# Fitting a minibinder to an archaeal response regulator

The surface this binder covers is a patch of greasy helix and loop side chains, flanked by a cluster of acids and a lysine. It belongs to a response regulator transcription factor from Archaea, and the sequence used here may be just one domain of that protein.

Target sequence: MAKILTIDDEPGINDLLKIMLKKRGHETIQALSGEEGIEILKKEKVDLVLLDVMMFGIDGWETLRRIRENEATKDMPVIMVTVRGAEIDKEESFSKKADAHITKPIVMEQLLRTVDWVLKQAKRRSTA

The starting design is a helical minibinder of 63 residues: SPLERRYRILTAIFDETVRRYGGTPAGDRILRRLAREIDDVHLDILYQELGIPPAEQERRRRQ

All structures and outcomes here come from a computational model's assessment of the interface, not from experiments.

In the starting model, the binder's second helix makes most of the contact. Its His42, Leu43, Leu46, Tyr47 and Leu50 cover a region that includes target Ile13, Leu16, Met20 and Ile106. The first helix reaches target Met54, Val83, Lys104 and Pro105, while Arg60 on the third forms a salt bridge with target Asp15. Each trial mutates the best design so far, called the incumbent, and is judged against it.

Trial 1. Ala12Arg, in the binder's first helix, is predicted to be tolerated. Neither the alanine nor the much longer arginine keeps up any contact with the target, which probably explains why added size and charge make so little difference. The starting design remains the incumbent.

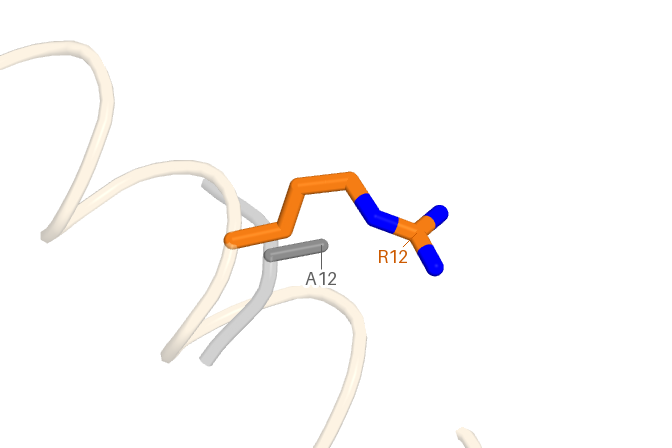
Ala12Arg, with the old side chain in gray and the new in orange; target residues are blue in these close-ups, but none is near enough to appear here. Dashes in these pictures mark polar contacts in a single prediction; the text goes by what most predictions agree on, which may be fewer bonds.

Trial 2. Asp15Val, also in the first helix, is predicted to be neutral and is not kept. The binder's aspartate only grazes target Arg84, Gly85 and Ala86, and valine likewise brushes Arg84 and Ala86. Elsewhere, binder Ala35 gains contact with target Phe56 while binder Leu50 loses target Met108, an exchange that brings no evident benefit.

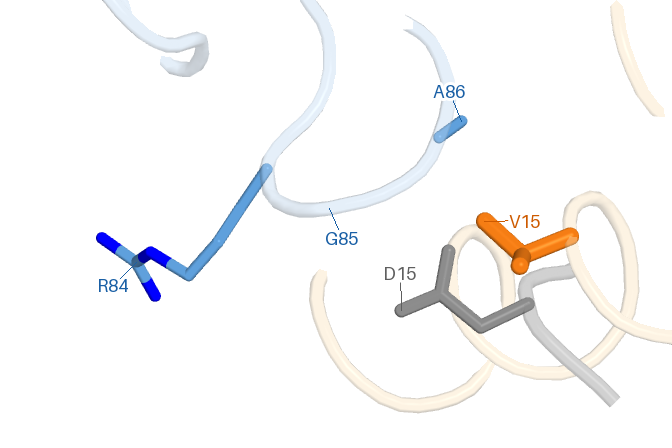
Binder Asp15Val beside target Arg84, Gly85 and Ala86.

Trial 3. Thr11Asp and Phe14Tyr together are predicted to be tolerated, leaving the incumbent in place. Originally, binder Thr11 rests on target Val83 and binder Phe14 on target Met54. Both mutations add polarity next to hydrophobic partners, but the model cannot place this variant reliably, so what the new side chains touch is unknown.

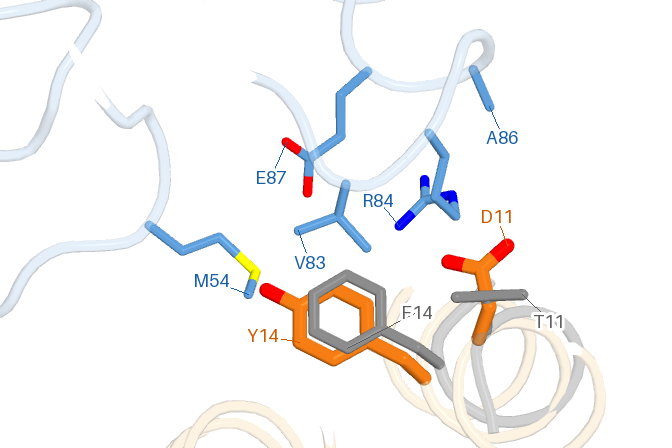
Thr11Asp and Phe14Tyr, with target Met54, Val83, Arg84, Ala86 and Glu87.

Trial 4. Combining Glu49Tyr in the second helix with Arg60Lys in the third is predicted to be damaging. In the incumbent, Glu49 lies against target Val107 and Met108 and hydrogen-bonds to the Met108 backbone, while Arg60 pairs with target Asp15. A bulky ring may fit poorly at the first site, or the shorter lysine may serve less well at the second. The variant's pose is uncertain and the blame cannot be divided, so both mutations are dropped.

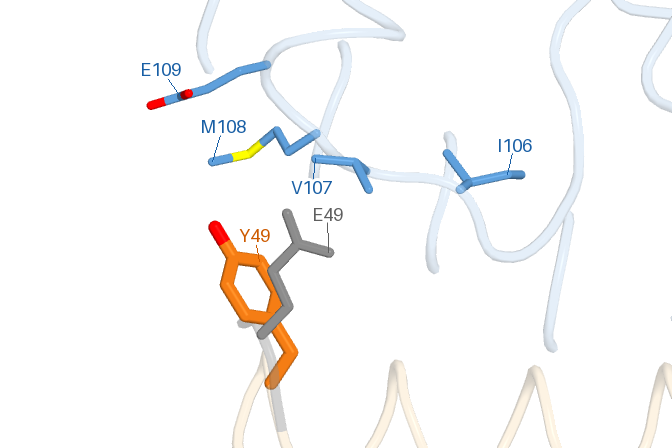
Glu49Tyr next to target Ile106, Val107, Met108 and Glu109.

Trial 5. Ile38Asp, in the second helix, is predicted to be damaging and is discarded. The isoleucine has no consistent target partner and the variant has no dependable pose, so contacts do not explain the result. Aspartate is a poor helix former and is costly to shield from water, either of which could matter this close to the interface.

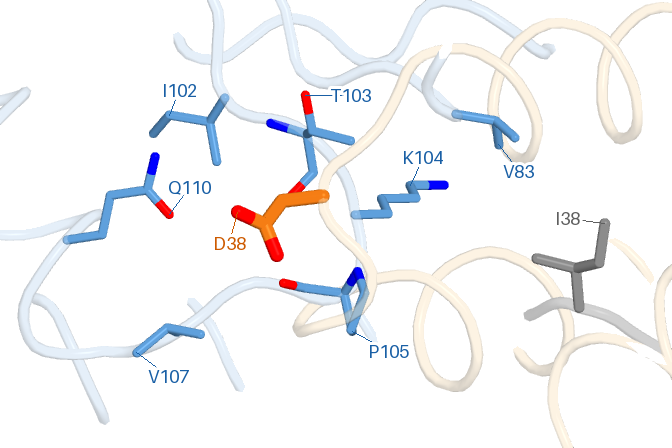
Ile38Asp laid onto the earlier design's pose, near target residues including Val83, Lys104, Pro105 and Val107.

Trial 6. Shortening a binder side chain with Glu49Asp is predicted to be tolerated. Aspartate gives up the packing against target Val107 and Met108, along with the backbone hydrogen bond. Binder Leu50 also loses target Met108, and binder Asp40 comes near the like charge of target Glu10. That all this costs so little suggests the glutamate's contacts are dispensable, but with no gain the incumbent stands.

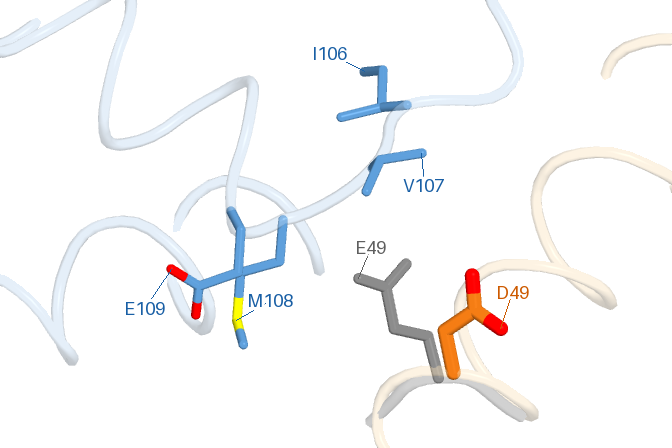
Glu49Asp alongside the target stretch from Ile106 to Glu109.

Trial 7. Glu49Asn is predicted to make little difference and is not adopted. Like aspartate, asparagine makes no lasting target contact, and binder Leu50 again parts from target Met108. Binder Asp39 also moves away from target Glu10. Position 49 appears to accept a short polar side chain with or without a charge.

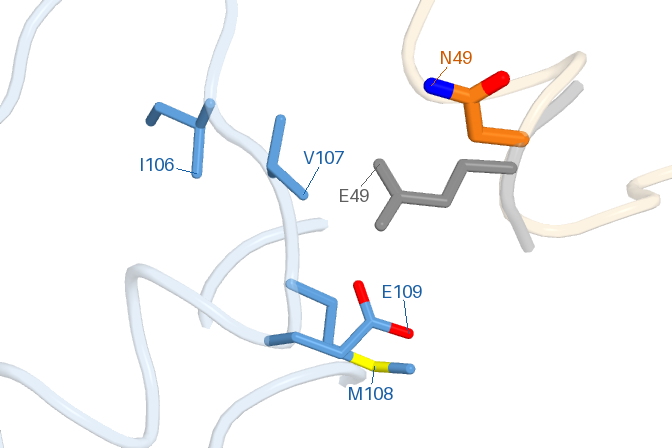
Glu49Asn with target Ile106, Val107, Met108 and Glu109.

Trial 8. Val18Ile in the first helix and Arg36Leu in the second are predicted to be tolerated as a pair. Glancing contacts become real packing, with binder Ile18 against target Lys90 and binder Leu36 against target Phe56. Binder Thr11 also picks up target Arg84, though binder Glu49 stops leaning on target Val107 and Met108. The extra packing yields no net advantage, and the starting design stays.

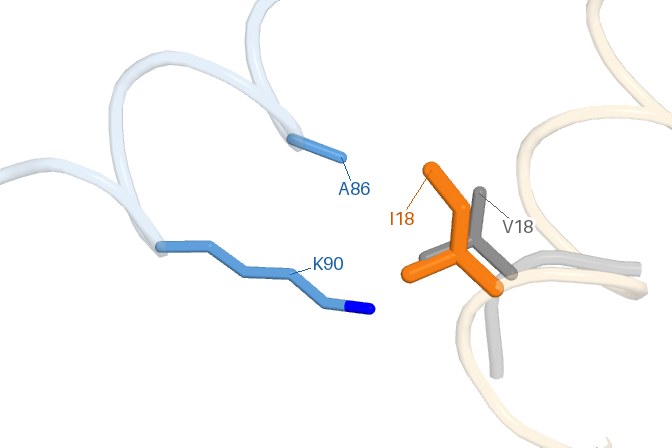
Val18Ile near target Ala86 and Lys90.

Trial 9. Pairing Tyr47Ile with Glu49Asp, both in the second helix, is predicted to be damaging, and neither is kept. The incumbent's Tyr47 sits on target Leu16 and its Glu49 on target Val107 and Met108, but the variant's contacts cannot be read with confidence. Because Glu49Asp alone is tolerated, suspicion falls on Tyr47Ile or on the combination. A short, branched isoleucine may not cover Leu16 as an aromatic ring does.

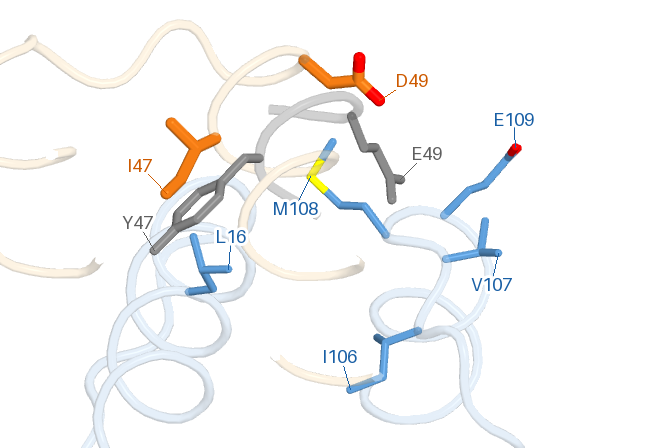
Tyr47Ile and Glu49Asp, with target Leu16 and Ile106 through Glu109.

Trial 10. Tyr7Phe, in the first helix, is predicted to be strongly advantageous. The ring lies against target Lys104 and Pro105 both before and after, and only its hydroxyl is removed. Elsewhere, binder Asp15 gains a salt bridge with target Arg84, and binder Ala35 meets target Phe56. Proline and the stem of lysine offer a largely hydrocarbon surface, so a plausible reading is that a nonpolar ring settles there more comfortably and helps seat the helix. This variant becomes the incumbent.

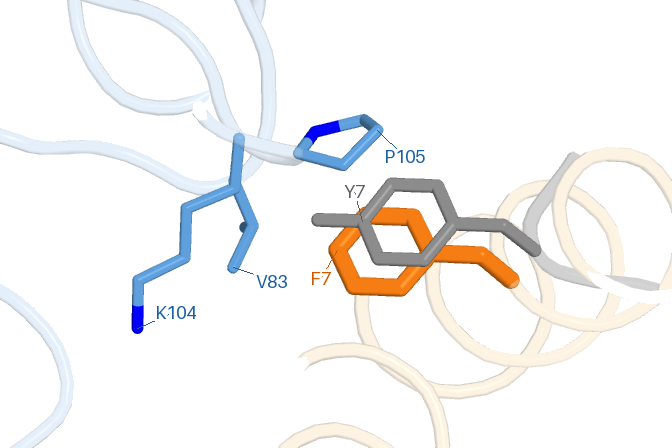
Tyr7Phe among target Val83, Lys104 and Pro105.

Trial 11. Tyr47Glu is predicted to be severely damaging, so the tyrosine stays. Glutamate still reaches target Leu16, but offers that greasy side chain a charged group in place of a broad ring, probably a poor trade. Although binder Leu50 gains target Ile19, binder Asp15 loses its salt bridge to target Arg84 and binder Ala35 leaves target Phe56. A contact can survive a mutation without keeping its value.

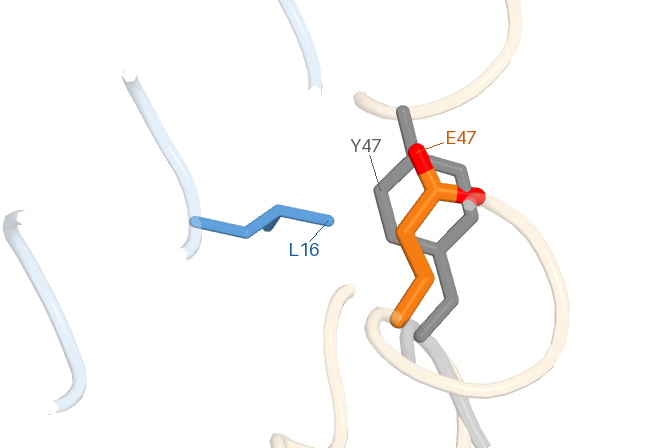
Tyr47Glu beside target Leu16.

Trial 12. Leu50Tyr, at the end of the second helix, is predicted to do heavy damage and is set aside. The leucine nestles among target Leu16, Met20 and Met108, whereas the tyrosine variant finds no convincing pose. A larger, stiffer side chain with a polar tip may simply not fit among these hydrophobic neighbors.

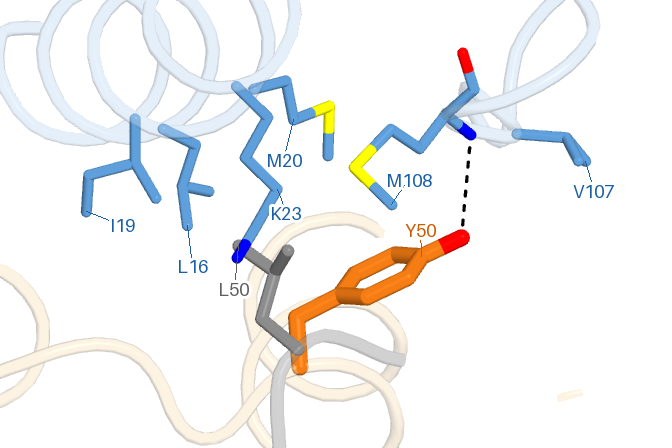
Leu50Tyr amid target residues including Leu16, Ile19, Met20 and Met108.

Trial 13. Leu43Ile, in the second helix, is predicted to be advantageous. Isoleucine keeps leucine's contacts with target Gly12, Ile13 and Leu16 and adds target Glu10, while binder Leu50 shifts from target Leu16 to Ile19. The two side chains are isomers, so the benefit probably comes from shape: branching nearer the backbone may better fill the space beside the target's glycine. Ile43 joins Phe7 in the new incumbent.

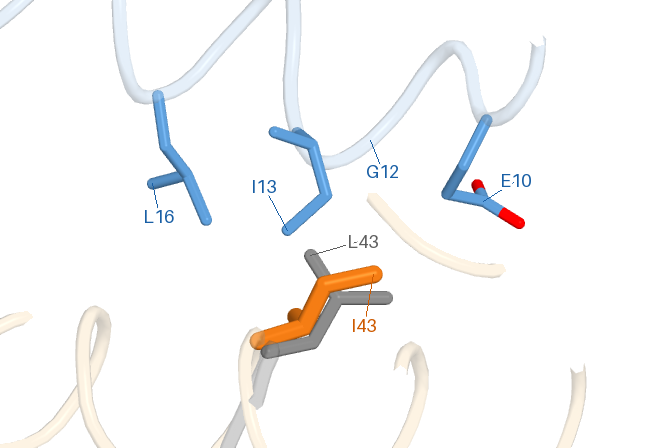
Leu43Ile against target Glu10, Gly12, Ile13 and Leu16.

Trial 14. Together, Ile43Val and Leu50Met are predicted to be highly damaging. The smaller valine retains target Gly12, Ile13 and Leu16 but loses Glu10, and methionine retains target Ile19 and Met20 but loses Met108. Binder Ile45 and Leu46 also let go of target Pro105 and Ile106, respectively, and the salt bridge to target Arg84 disappears. New contacts, including a hydrogen bond from binder Arg32 to the backbone of target Met55, do not compensate. The central packing seems to loosen, though neither mutation can be singled out, and both are dropped.

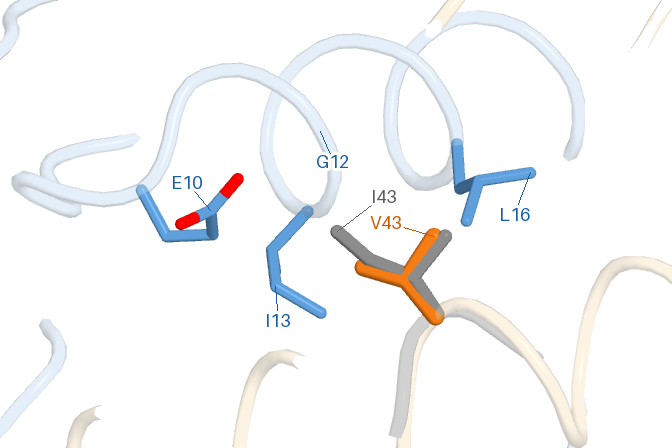
Ile43Val with target Glu10, Gly12, Ile13 and Leu16.

Trial 15. Severe damage is predicted for Tyr47Arg with Leu50Asp. The binder adopts a different pose, in which Arg47 forms a salt bridge with target Asp15 in place of the tyrosine's packing on target Leu16. Binder Asp50 holds none of leucine's contacts with target Ile19, Met20 and Met108. An ion pair is apparently no substitute for covering this hydrophobic patch, and the incumbent is unchanged.

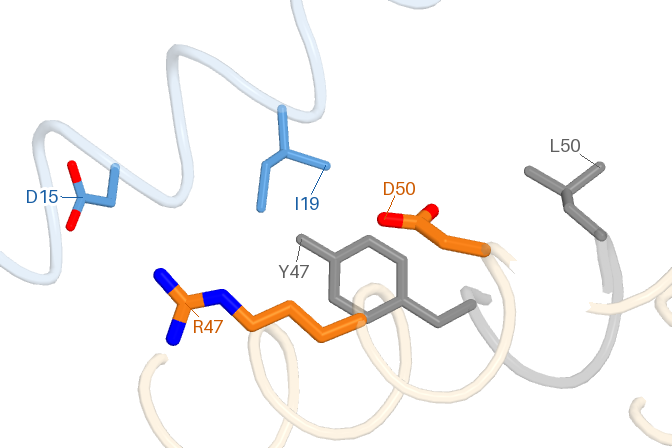
Tyr47Arg and Leu50Asp, with the old binder laid onto the new pose near target Asp15 and Ile19.

Trial 16. Tyr47Asp on its own is predicted to be very damaging and is not retained. The ring that covers target Leu16 is gone, and the model no longer settles on a placement for the binder. Every variant that replaces Tyr47 has fared worse, which suggests that this site needs a large aromatic surface.

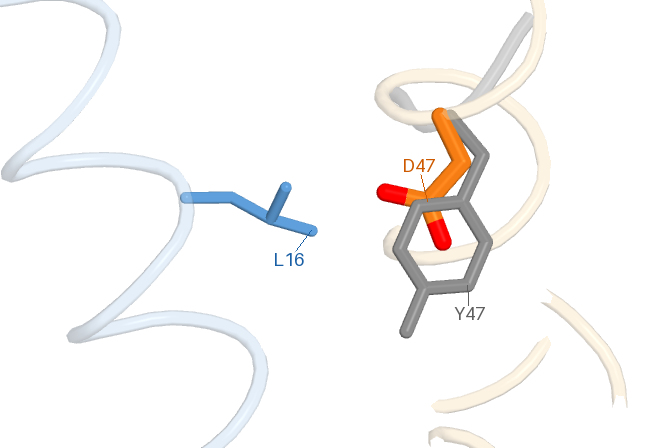
Tyr47Asp laid onto the earlier design's pose, beside target Leu16.

Trial 17. Phe7Tyr, which restores the starting residue, is predicted to be damaging. The ring still touches target Lys104 and Pro105, but binder Asp15 loses its packing and salt bridge with target Arg84, and binder Ala35 loses target Met54. This supports the idea that the hydroxyl disturbs the seating of the first helix, whether position 43 holds leucine or isoleucine. Phe7 stays.

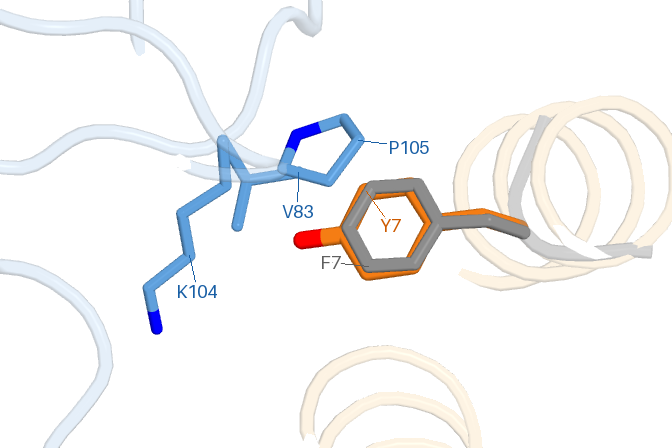
Phe7Tyr next to target Val83, Lys104 and Pro105.

Trial 18. Glu4Arg and Val18Arg, both in the first helix, are predicted to be advantageous and are carried forward. Neither original residue has a stable target contact in the incumbent. Afterward, Arg4 just skims target Pro105, Arg18 has no regular partner, and binder Asp39 loses its salt bridge with target Lys104. The contacts therefore do not explain the gain. Added positive charge may complement the target's acidic residues at a distance, but neither mutation can be credited alone.

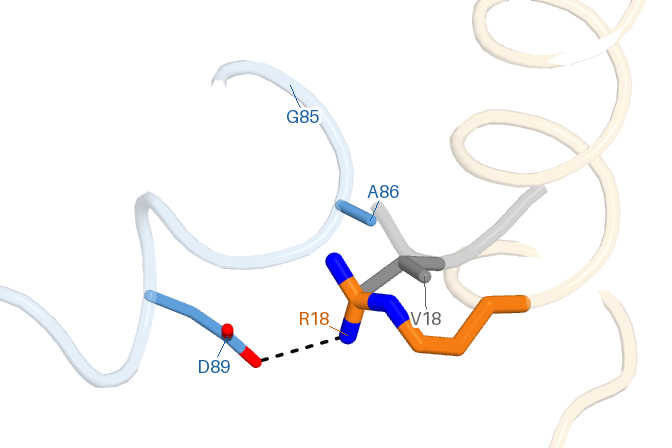
Val18Arg near target Gly85, Ala86 and Asp89.

Trial 19. Phe14Tyr is predicted to be tolerated, without displacing the incumbent. Either ring rests against target Met54. The same hydroxyl that is costly at binder position 7 seems harmless here, perhaps because it can point toward water.

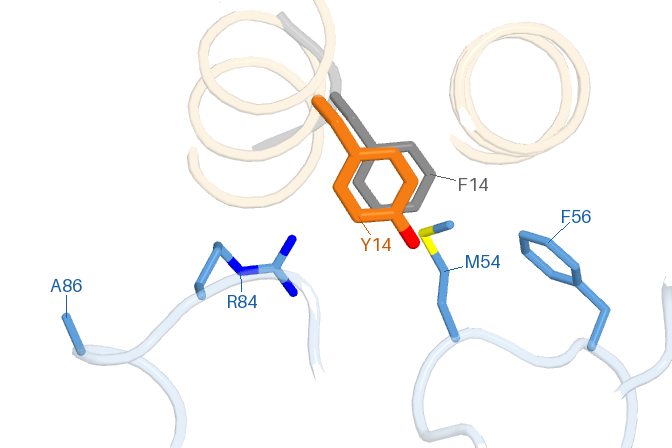
Phe14Tyr with target Met54, Phe56, Arg84 and Ala86.

The best design overall comes from trial 18 and carries Glu4Arg, Tyr7Phe, Val18Arg and Leu43Ile. It is predicted to be far better than the starting design, and its interface is modelled with confidence.

Final sequence: SPLRRRFRILTAIFDETRRRYGGTPAGDRILRRLAREIDDVHIDILYQELGIPPAEQERRRRQ

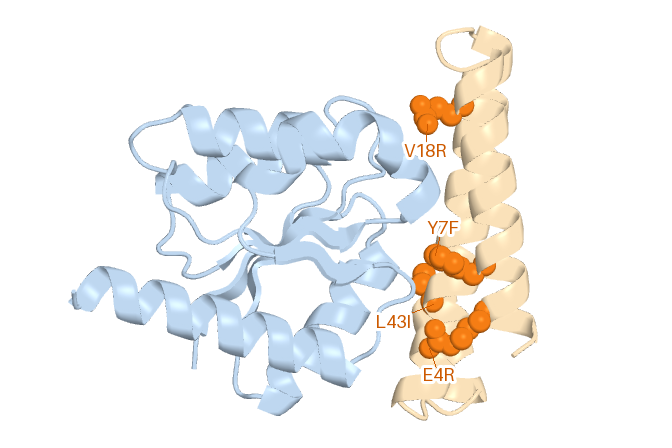
The whole final complex, with the target in pale blue, the binder in pale orange and the side chains that differ from the start as orange spheres.

The predictions favor a binder whose second helix lays closely fitted hydrophobic side chains across the target. That means isoleucine at position 43 over target Gly12, Ile13 and Leu16, tyrosine at 47 against target Leu16, and leucine at 50 against target Met20 and Met108. On the first helix, they favor phenylalanine over tyrosine at position 7, beside target Lys104 and Pro105, while either ring serves at 14. Arginines at binder positions 4 and 18 help as a pair.

Binder His42, with its hydrogen bond to the backbone of target Ile106, also sits at the heart of the modelled interface, along with binder Ile45 and Leu46. None was mutated, so their importance is inferred from structure alone. Binder position 49 is more forgiving than its contacts suggest and accepts aspartate or asparagine.

The predictions argue against a charged residue at binder position 47, tyrosine at 7 or 50, and aspartate at 38, where isoleucine meets target Met54 in the final model. They also disfavor the pairs Glu49Tyr with Arg60Lys, Tyr47Ile with Glu49Asp, and Ile43Val with Leu50Met. Above all, they favor keeping the target's greasy patch covered by side chains that match its shape.